# Fitting a nanobody to a loop-rich isomerase surface

A surface that mixes exposed backbone, hydrophobic side chains and charged groups poses a chemical problem: a binder must cover the greasy parts without stranding polar atoms that were well satisfied in water. The site here was such a surface, formed largely by loops and short helical stretches of 5-carboxymethyl-2-hydroxymuconate isomerase from Pseudomonadaceae (possibly one domain of the protein).

Target sequence: MPHIAIDYTANLAGDLQPLGLPRKLHEAALALGVFPLNGLRTFARAIDHYHVGADTCDEAFIQIQVRIAPGRPEELRQRIVDTLFATAEQALATLIDKRPVGLQLEITEFDRRLTRMAGSLPTA

Starting nanobody sequence: QVQLVESGGGLVQAGGSLRLSCAASGSVSGYDIVGWYRQAPGKQRELVAAIFVLGILYYADSVKGRFTLSRDNAKNTVYLQMNSLKPEDTAVYYCNVETTLEYWGQGTQVTVSS

Co-folded model of the target and the binder:
């Protein structure tokens, strides 16, 4: 099932939290309609031990990993990545303008042969 | 919790038609994804067509205009009408449902002879 994992350098925590990036990405992914409503998970973690570039001006980074089920065609994967990256850019525009921060988003596919799923999350 | 049974596969000549059925037991809502995947020998399983959230229909570029999804909610069954079949459509076709979990049918063989 799809996961959106947001790793950010901890020097962003105060600036990032009011921007609501996890909620905005979660809502944009649901609005695409290509993922099951109750099967989407979005996480954010502050990374305490990091280096970004030259470490000369409090550089920061936000890495977004979107893991989806395999087999979706390339055009669908491109639509997903473009929509979610545009959402992230828009949500982070003021942050990117005011301090040195990088942003990267990528899609990966899980291996169905090596994935197991169970749980009691609601389905409707 | 969801069980899926495909039927309707077989051998057909190029240009022919087949209709696949996927009968579901268990609860599948409009917020779940129902899809048809196919896997040819030596290839990875690929999404061919899907009923996305709230009934939005999706078709892979390779099948647009030739394949049509439909649903009979009373029978809890999804159909894939495959027209103008080509040898490259030869594959095992799998029904898939995505909820909080992922469910698969056993697969049905489609063979298109030239």
């Amino acid at each position: 099932m799809p996961h959106i994992a947001i790793d950010y350098t901890a020097n962003l925590a105060g600036d990032l939290q009011p921007l609501g990036l996890p909620r905005k990405l979660h809502e944009a992914a649901l609005a695409l309609g290509v993922f099951p409503l109750n099967g989407l998970r979005t996480f954010a973690r502050a990374i305490d031990h990091y280096h970004v570039g030259a470490d000369t001006c409090d550089e920061a980074f936000i890495q977004i990993q979107v893991r989806i089920a395999p087999g979706r065609p390339e055009e669908l994967r491109q639509r997903i990545v473009d929509t979610l990256f545009a959402t992230a850019e828009q949500a982070l525009a003021t942050l990117i303008d005011k301090r040195p921060v990088g942003l990267q988003l990528e899609i990966t596919e899980f291996d169905r042969r090596l994935t197991r799923m169970a749980g009691s999350l609601p389905t409707a | 919790q969801v069980q899926l049974v495909e039927s309707g596969g077989g051998l057909v000549q190029a240009g022919g038609s087949l209709r696949l059925s996927c009968a579901a037991s268990g609860s599948v809502s409009g917020y779940d994804i129902v899809g048809w995947y196919r896997q040819a020998p030596g290839k990875q399983r690929e999404l061919v067509a899907a009923i996305f959230v709230l009934g939005i229909l999706y078709y892979a570029d390779s099948v647009k205009g030739r394949f049509t999804l439909s649903r009979d909610n009373a029978k809890n069954t999804v159909y894939l009408q495959m027209n103008s079949l080509k040898p490259e459509d030869t594959a095992v076709y799998y029904c898939n449902v995505e909820t909080t979990l992922e469910y698969w049918g056993q697969g049905t063989q489609v063979t298109v002879s030239s």

Nothing was measured in a laboratory; every structure and outcome was computed. Numbering is sequential along each chain and follows no antibody scheme. A script chose the substitutions, and each candidate was built on and compared with the running best, initially the starting nanobody.

## 1. Candidate p.Tyr31Phe/p.Asp32Thr/p.Tyr58Met

Compared with the running best, this candidate showed a large loss of predicted affinity. In CDR1, Phe31 kept tyrosine's packing and backbone hydrogen bond with target Leu37, while Thr32 stayed as peripheral as the aspartate had been. In CDR2, Met58 still lay against target Pro73 and Leu76 but lacked tyrosine's hydrogen bond to target Glu75. Exchanging a rigid ring for a flexible chain may have contributed, although no substitution was isolated.

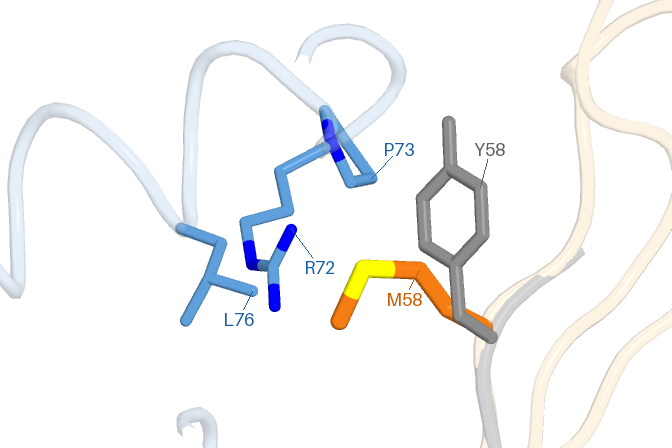
Close-up of p.Tyr58Met by target Arg72, Pro73 and Leu76, with the old side chain gray, the new one orange and target residues blue. Only one of the repeated predictions is pictured each time, with dashes for its possible hydrogen bonds; some don't hold up in repeat predictions, and the text doesn't count them.

## 2. Candidate p.Tyr31Ala/p.Glu98Gln/p.Thr100Ile

The modeled complex suggested that these substitutions greatly loosened binding. Ala31 retained the contacts with target Leu37, and in CDR3 Ile100 added target Gly39 to threonine's neighbors. Gln98, being neutral, gave up glutamate's salt bridge with target Arg72, a plausible cost. The binder's framework Tyr37 also lost its hydrogen bond to target Arg112.

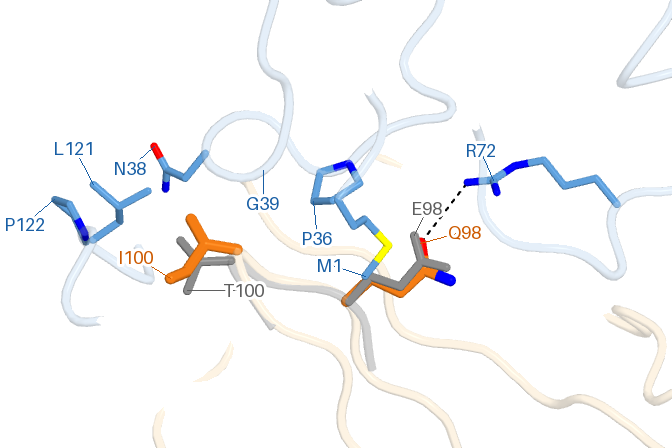
p.Thr100Ile and p.Glu98Gln among target Pro36, Asn38, Gly39 and Arg72.

## 3. Candidate p.Tyr31Leu/p.Phe52Leu

This pair probably impaired binding severely. Leu31 held on to target Leu37 and also reached target Ala124. In CDR2, Phe52 had spanned target Val34 and Leu76, whereas the smaller Leu52 met only Val34. Poorer coverage of that hydrophobic patch may have mattered, as may the loss of binder Tyr37's bond to target Arg112.

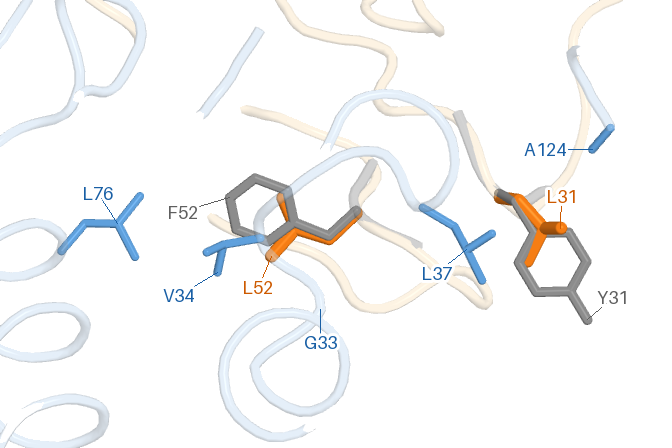
p.Tyr31Leu and p.Phe52Leu beside target Val34, Leu37, Leu76 and Ala124.

## 4. Candidate p.Ile33Phe/p.Val53Leu

The predicted verdict on this variant was strongly detrimental. Binder Ile33 had rested on target Phe35 and Pro36, and binder Val53 had formed a backbone hydrogen bond with target Gly33. Both replacements were larger, so crowding was conceivable, but the complex was too uncertain to show their contacts.

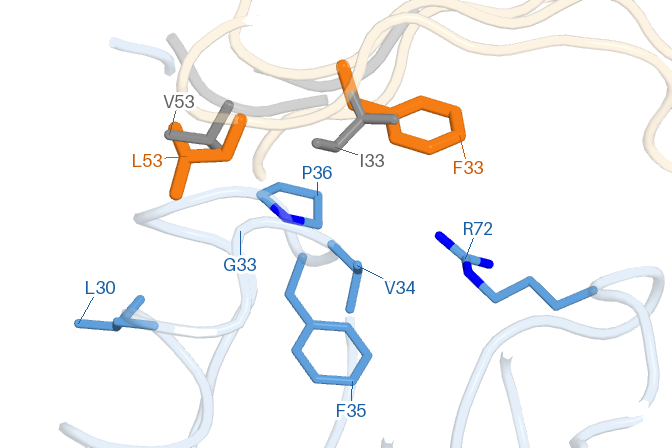
p.Val53Leu and p.Ile33Phe with target Gly33, Val34, Phe35 and Pro36.

## 5. Candidate p.Ser29Pro/p.Asp32Glu

The binder carrying these CDR1 substitutions lost predicted affinity. Pro29, like serine, only grazed target Thr123, and Glu32 lost aspartate's faint contacts with target Pro36 and Thr123. Between them, binder Tyr31 lost its backbone hydrogen bond to target Leu37. Proline's restricted backbone or glutamate's extra length may have shifted the loop.

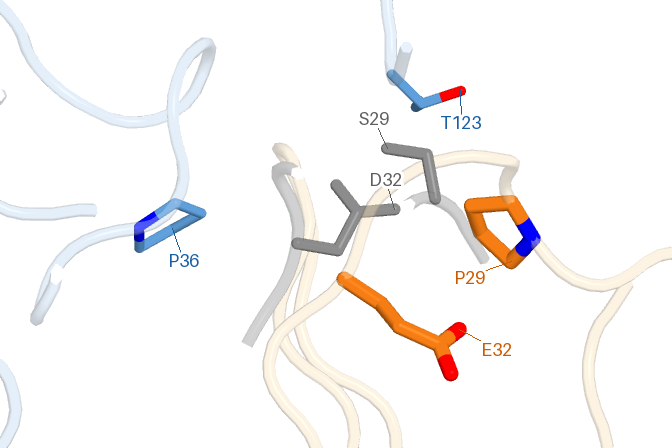
p.Asp32Glu and p.Ser29Pro near target Pro36 and Thr123.

## 6. Candidate p.Gly30Arg/p.Thr100Trp

The model suggested that this pair left binding about unchanged. Neither glycine nor arginine at binder position 30 engaged the target consistently. Trp100 gave up threonine's contact with target Thr123 but spread over target Met117, Ala118 and Gly119 and hydrogen-bonded to the backbone of target Leu121. Binder Leu101 meanwhile left target Ala118, so the ring may partly have taken over its neighbor's role.

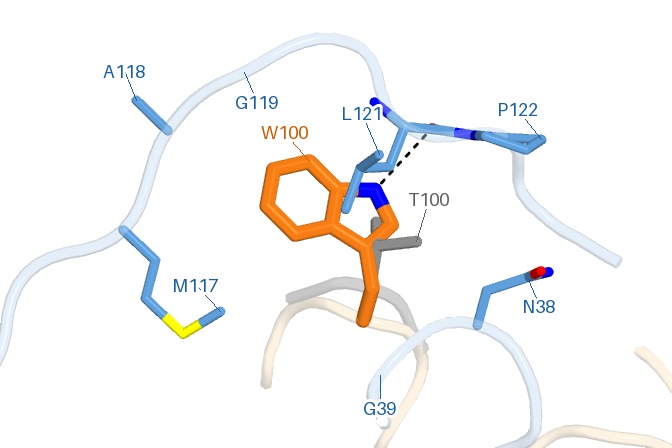
p.Thr100Trp with target Asn38, Met117, Ala118, Gly119 and Leu121.

## 7. Candidate p.Phe52Val/p.Tyr58Gln/p.Leu101Thr

These substitutions were expected to impair binding greatly. They removed both rings beside target Leu76, along with the CDR3 leucine that had covered target Met117 and Ala118. So much hydrophobic surface may have been hard to spare, but no reliable arrangement emerged to check that idea.

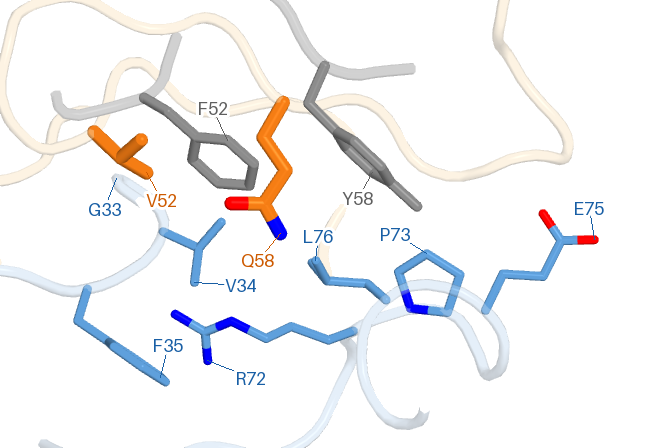
p.Tyr58Gln and p.Phe52Val near target Val34, Pro73, Glu75 and Leu76.

## 8. Candidate p.Asp32Tyr/p.Phe52Met/p.Leu101Val

The computed verdict was markedly detrimental. Val101 preserved leucine's contacts, but Tyr32 found no stable partner, and Met52 merely brushed target Val34 and Leu76, where phenylalanine had packed. Binder Ile33 also slipped off target Pro36. Looser coverage of this hydrophobic region was a possible cause.

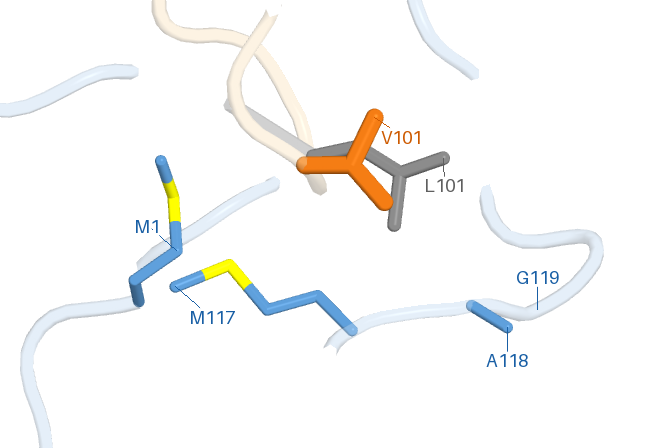
p.Leu101Val beside target Met1, Met117, Ala118 and Gly119.

## 9. Candidate p.Tyr58Leu/p.Leu101Asn

Against the running best, this binder showed a drop in predicted affinity. Leu58 kept target Pro73 but lost target Leu76 and Glu75, while Asn101 kept target Met117 but lost Ala118. The binder's framework Leu47 also lost its backbone bond to target Gly71. The result again hinted that position 58 benefited from a broad ring.

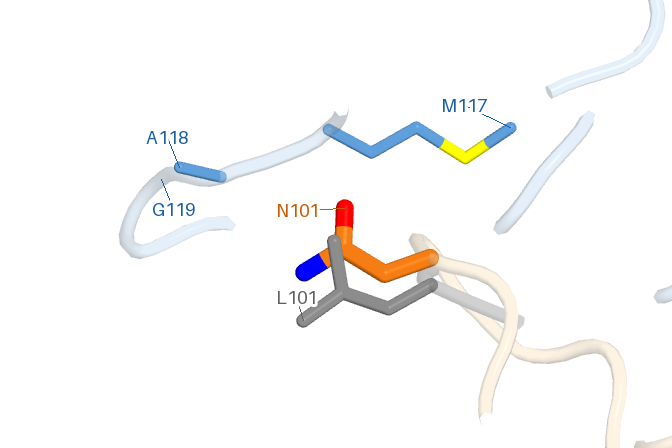
p.Leu101Asn next to target Met117, Ala118 and Gly119.

## 10. Candidate p.Tyr58Thr/p.Glu98Phe/p.Thr99Trp

Modeling suggested that this combination loosened binding substantially. It removed the ring over target Pro73, eliminated the charge paired with target Arg72, and enlarged a CDR3 threonine that had made only glancing contacts. Any of these could have hurt; the binder could not be placed well enough to tell.

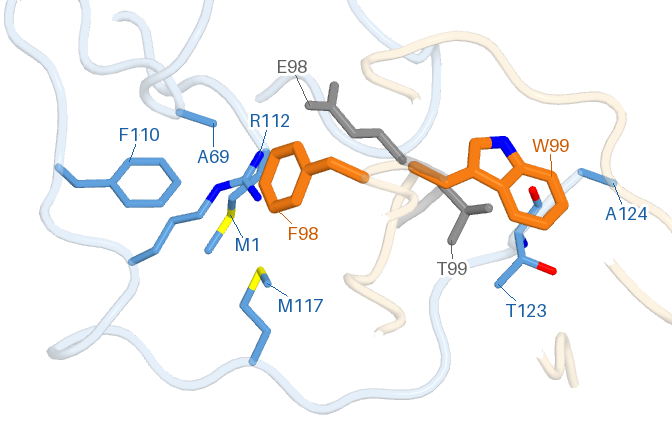
p.Glu98Phe and p.Thr99Trp with target Met1, Arg112, Met117 and Thr123.

## 11. Candidate p.Tyr31Ile/p.Val53Leu

This pair probably weakened binding. Leu53 reproduced valine's contacts with target Gly33, but Ile31 lost tyrosine's hold on target Leu37. Binder Asp32 stepped in, packing against target Pro36 and Leu37 and bonding to the Leu37 backbone. CDR1 had apparently rearranged, without a net benefit here.

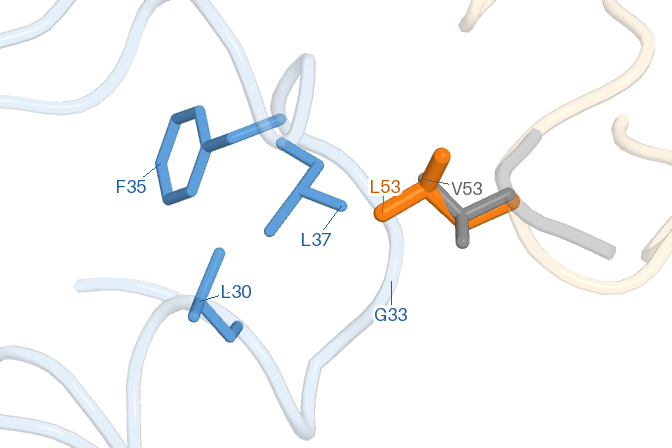
p.Val53Leu beside target Leu30, Gly33, Phe35 and Leu37.

## 12. Candidate p.Tyr31Trp/p.Val53Phe

The prediction judged this variant highly detrimental. Trp31 made no lasting contact, forfeiting tyrosine's backbone bond to target Leu37. Phe53 kept valine's bond to target Gly33 and reached target Leu37, but packing cannot supply a hydrogen-bond partner. That unreplaced bond may have been costly, together with the loss of binder Tyr37's bond to target Arg112.

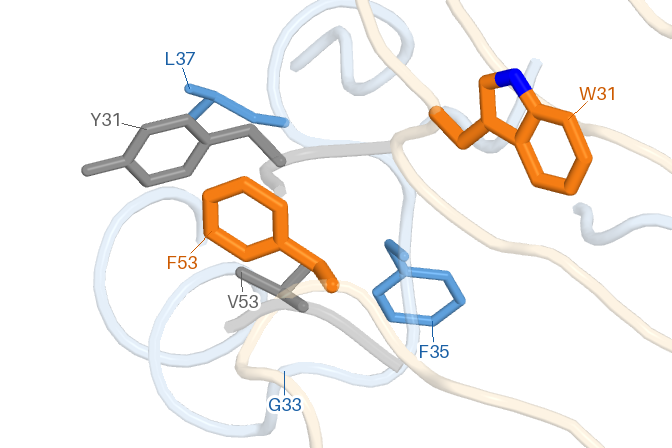
p.Val53Phe and p.Tyr31Trp near target Gly33, Phe35 and Leu37.

## 13. Candidate p.Tyr31Trp/p.Phe52Ser/p.Tyr58Trp

The binder carrying these substitutions gained predicted affinity and became the running best. Trp31 again disengaged, but this time binder Asp32 bonded to the backbone of target Leu37. Ser52 traded phenylalanine's packing for a hydrogen bond to the backbone of target Gly33, while binder Val53 lost its own bond there. Trp58 gave up the bond to target Glu75 yet covered target Val34 and Arg72 as well as Pro73 and Leu76.

One reading was that shrinking position 52 made room for a larger ring at 58, which took over the hydrophobic patch. That would explain why earlier replacements of Phe52, made without tryptophan at 58, fared badly. No substitution could be credited alone.

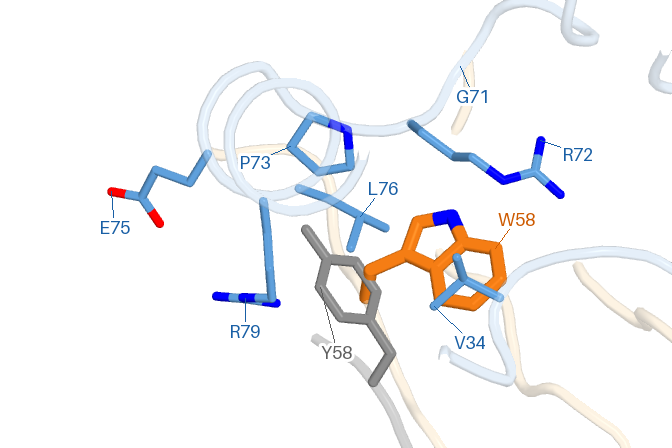
p.Tyr58Trp with target Val34, Arg72, Pro73, Glu75 and Leu76.

## 14. Candidate p.Gly30Asp/p.Ile33Val/p.Thr100Trp

The modeled complex suggested looser binding than for the new running best. Asp30 remained peripheral, and Val33 kept isoleucine's contacts with target Val34, Phe35 and Pro36. Trp100 again spread along the target's C-terminal stretch, but abandoned target Asn38 and the hydrogen bond between threonine's backbone and target Arg41. Binder Tyr37 also left target Arg112. The added packing perhaps failed to repay these polar losses.

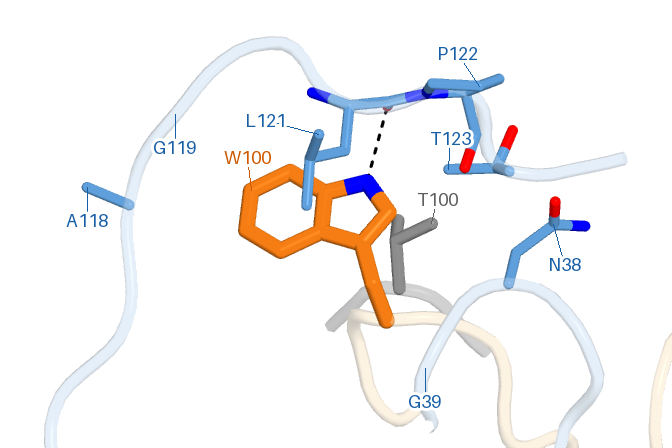
p.Thr100Trp among target Asn38, Ala118, Gly119, Leu121 and Thr123.

## 15. Candidate p.Asp32Phe/p.Glu102Gln

These substitutions probably impaired binding badly. In the running best, Asp32 hydrogen-bonded with the backbone of target Leu37 and Asn38 and with the Asn38 side chain, while CDR3 Glu102 formed a salt bridge with target Arg112. Phenylalanine's ring cannot replace such bonds, and glutamine has no charge. Both losses were plausible causes, though the variant gave no trustworthy complex.

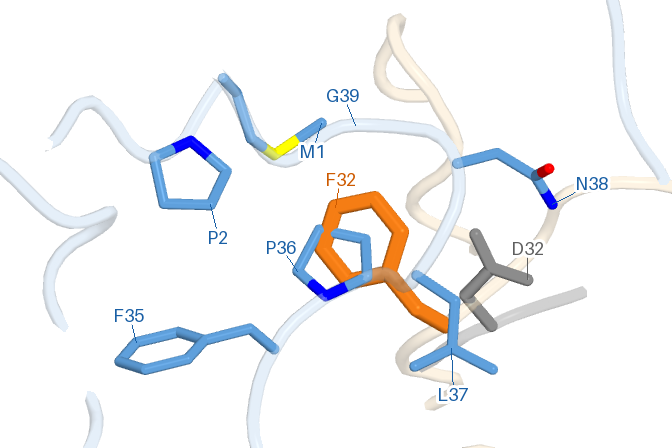
p.Asp32Phe, laid onto the earlier design's pose, by target Pro36, Leu37 and Asn38.

## 16. Candidate p.Ile33Leu/p.Leu101Asp

The computed verdict was beneficial, and this variant became the running best. Leu33 touched the same target Val34, Phe35 and Pro36 as isoleucine, and Asp101 kept target Met117 while losing Ala118. Binder Leu47 regained its backbone bond to target Gly71, which the previous running best had lacked. Leucine's different branching may have seated the binder better, but the contacts did not clearly explain the gain.

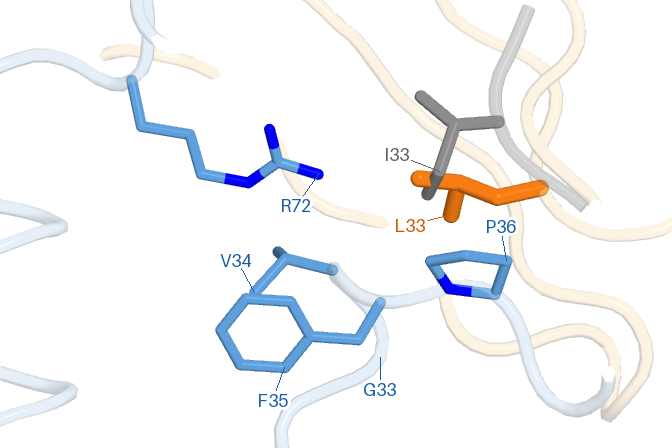
p.Ile33Leu beside target Val34, Phe35, Pro36 and Arg72.

## 17. Candidate p.Thr99Pro/p.Asp101Asn

Relative to the running best, this binder lost much of its predicted affinity. Thr99 had made a backbone hydrogen bond with target Gly39 and had also bonded to the backbone of target Thr123. Pro99, with neither an amide hydrogen nor a hydroxyl, only packed against target Pro36. Asn101 left target Met117, and binder Asp32 and Tyr37 also lost hydrogen bonds, suggesting that the disturbance spread beyond CDR3.

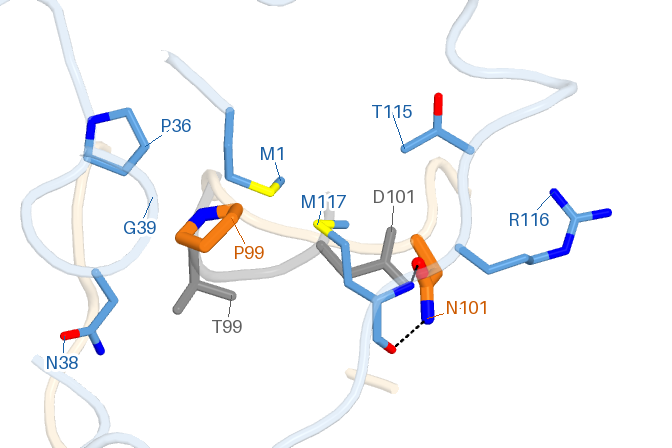
p.Thr99Pro and p.Asp101Asn near target Pro36, Asn38, Gly39 and Met117, with the old binder laid onto the new pose.

## 18. Candidate p.Ser29Glu/p.Asp32Tyr/p.Thr100Ile

The model suggested that these substitutions greatly loosened binding. Binder Ser29 had been marginal, but Asp32 and Thr100 had both engaged target Asn38, and the Thr100 backbone had bonded to target Arg41. Bulkier side chains probably suited this polar region poorly, although their positions could not be predicted reliably.

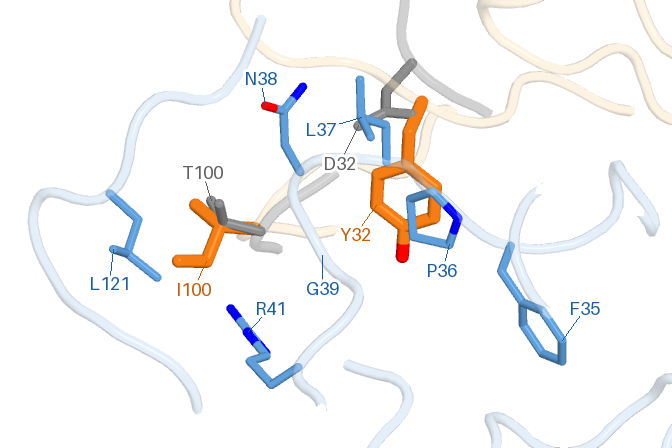
p.Asp32Tyr and p.Thr100Ile, laid onto the earlier design's pose, by target Leu37, Asn38 and Arg41.

## The best design and what the target favored

Candidate 16, carrying p.Tyr31Trp/p.Ile33Leu/p.Phe52Ser/p.Tyr58Trp/p.Leu101Asp, was the best overall. It ranked far above the start, and its interface was predicted with confidence.

Final sequence: QVQLVESGGGLVQAGGSLRLSCAASGSVSGWDLVGWYRQAPGKQRELVAAISVLGILWYADSVKGRFTLSRDNAKNTVYLQMNSLKPEDTAVYYCNVETTDEYWGQGTQVTVSS

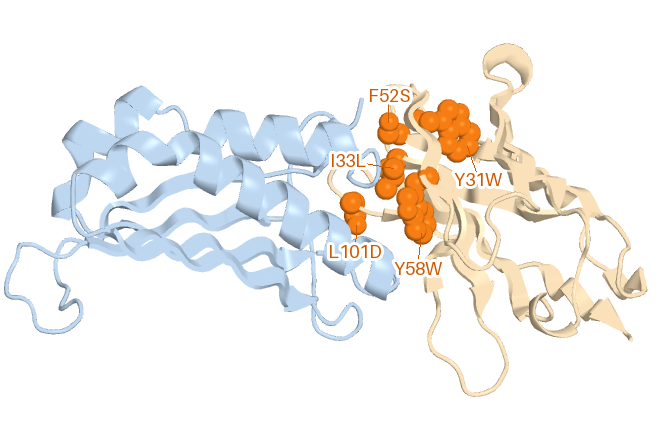
The whole final complex, with the target pale blue, the binder pale orange and side chains that differ from the start as orange spheres.

Substitutions always came in groups, so the preferences below are inferences. The predictions favored a large aromatic at binder position 58, covering target Val34, Pro73 and Leu76, paired with a small serine at 52 beside target Gly33. At 33 they favored an aliphatic side chain against target Val34, Phe35 and Pro36. Tryptophan at 31 and aspartate at 101 were retained without a clear role of their own.

Around this packing, the predictions favored short polar residues: binder Asp32 at target Leu37 and Asn38, and binder Thr99 and Thr100 by target Gly39, Arg41 and Thr123. They also favored keeping binder Glu98 and Glu102 opposite target Arg72 and Arg112, with the framework's Tyr37 bonded to target Arg112 and its Leu47 to target Gly71.

The changes to avoid, on these predictions, were removing the ring at 58, neutralizing either glutamate, putting an aromatic at 32 or proline at 99, and enlarging 53 or 100 merely to add contacts.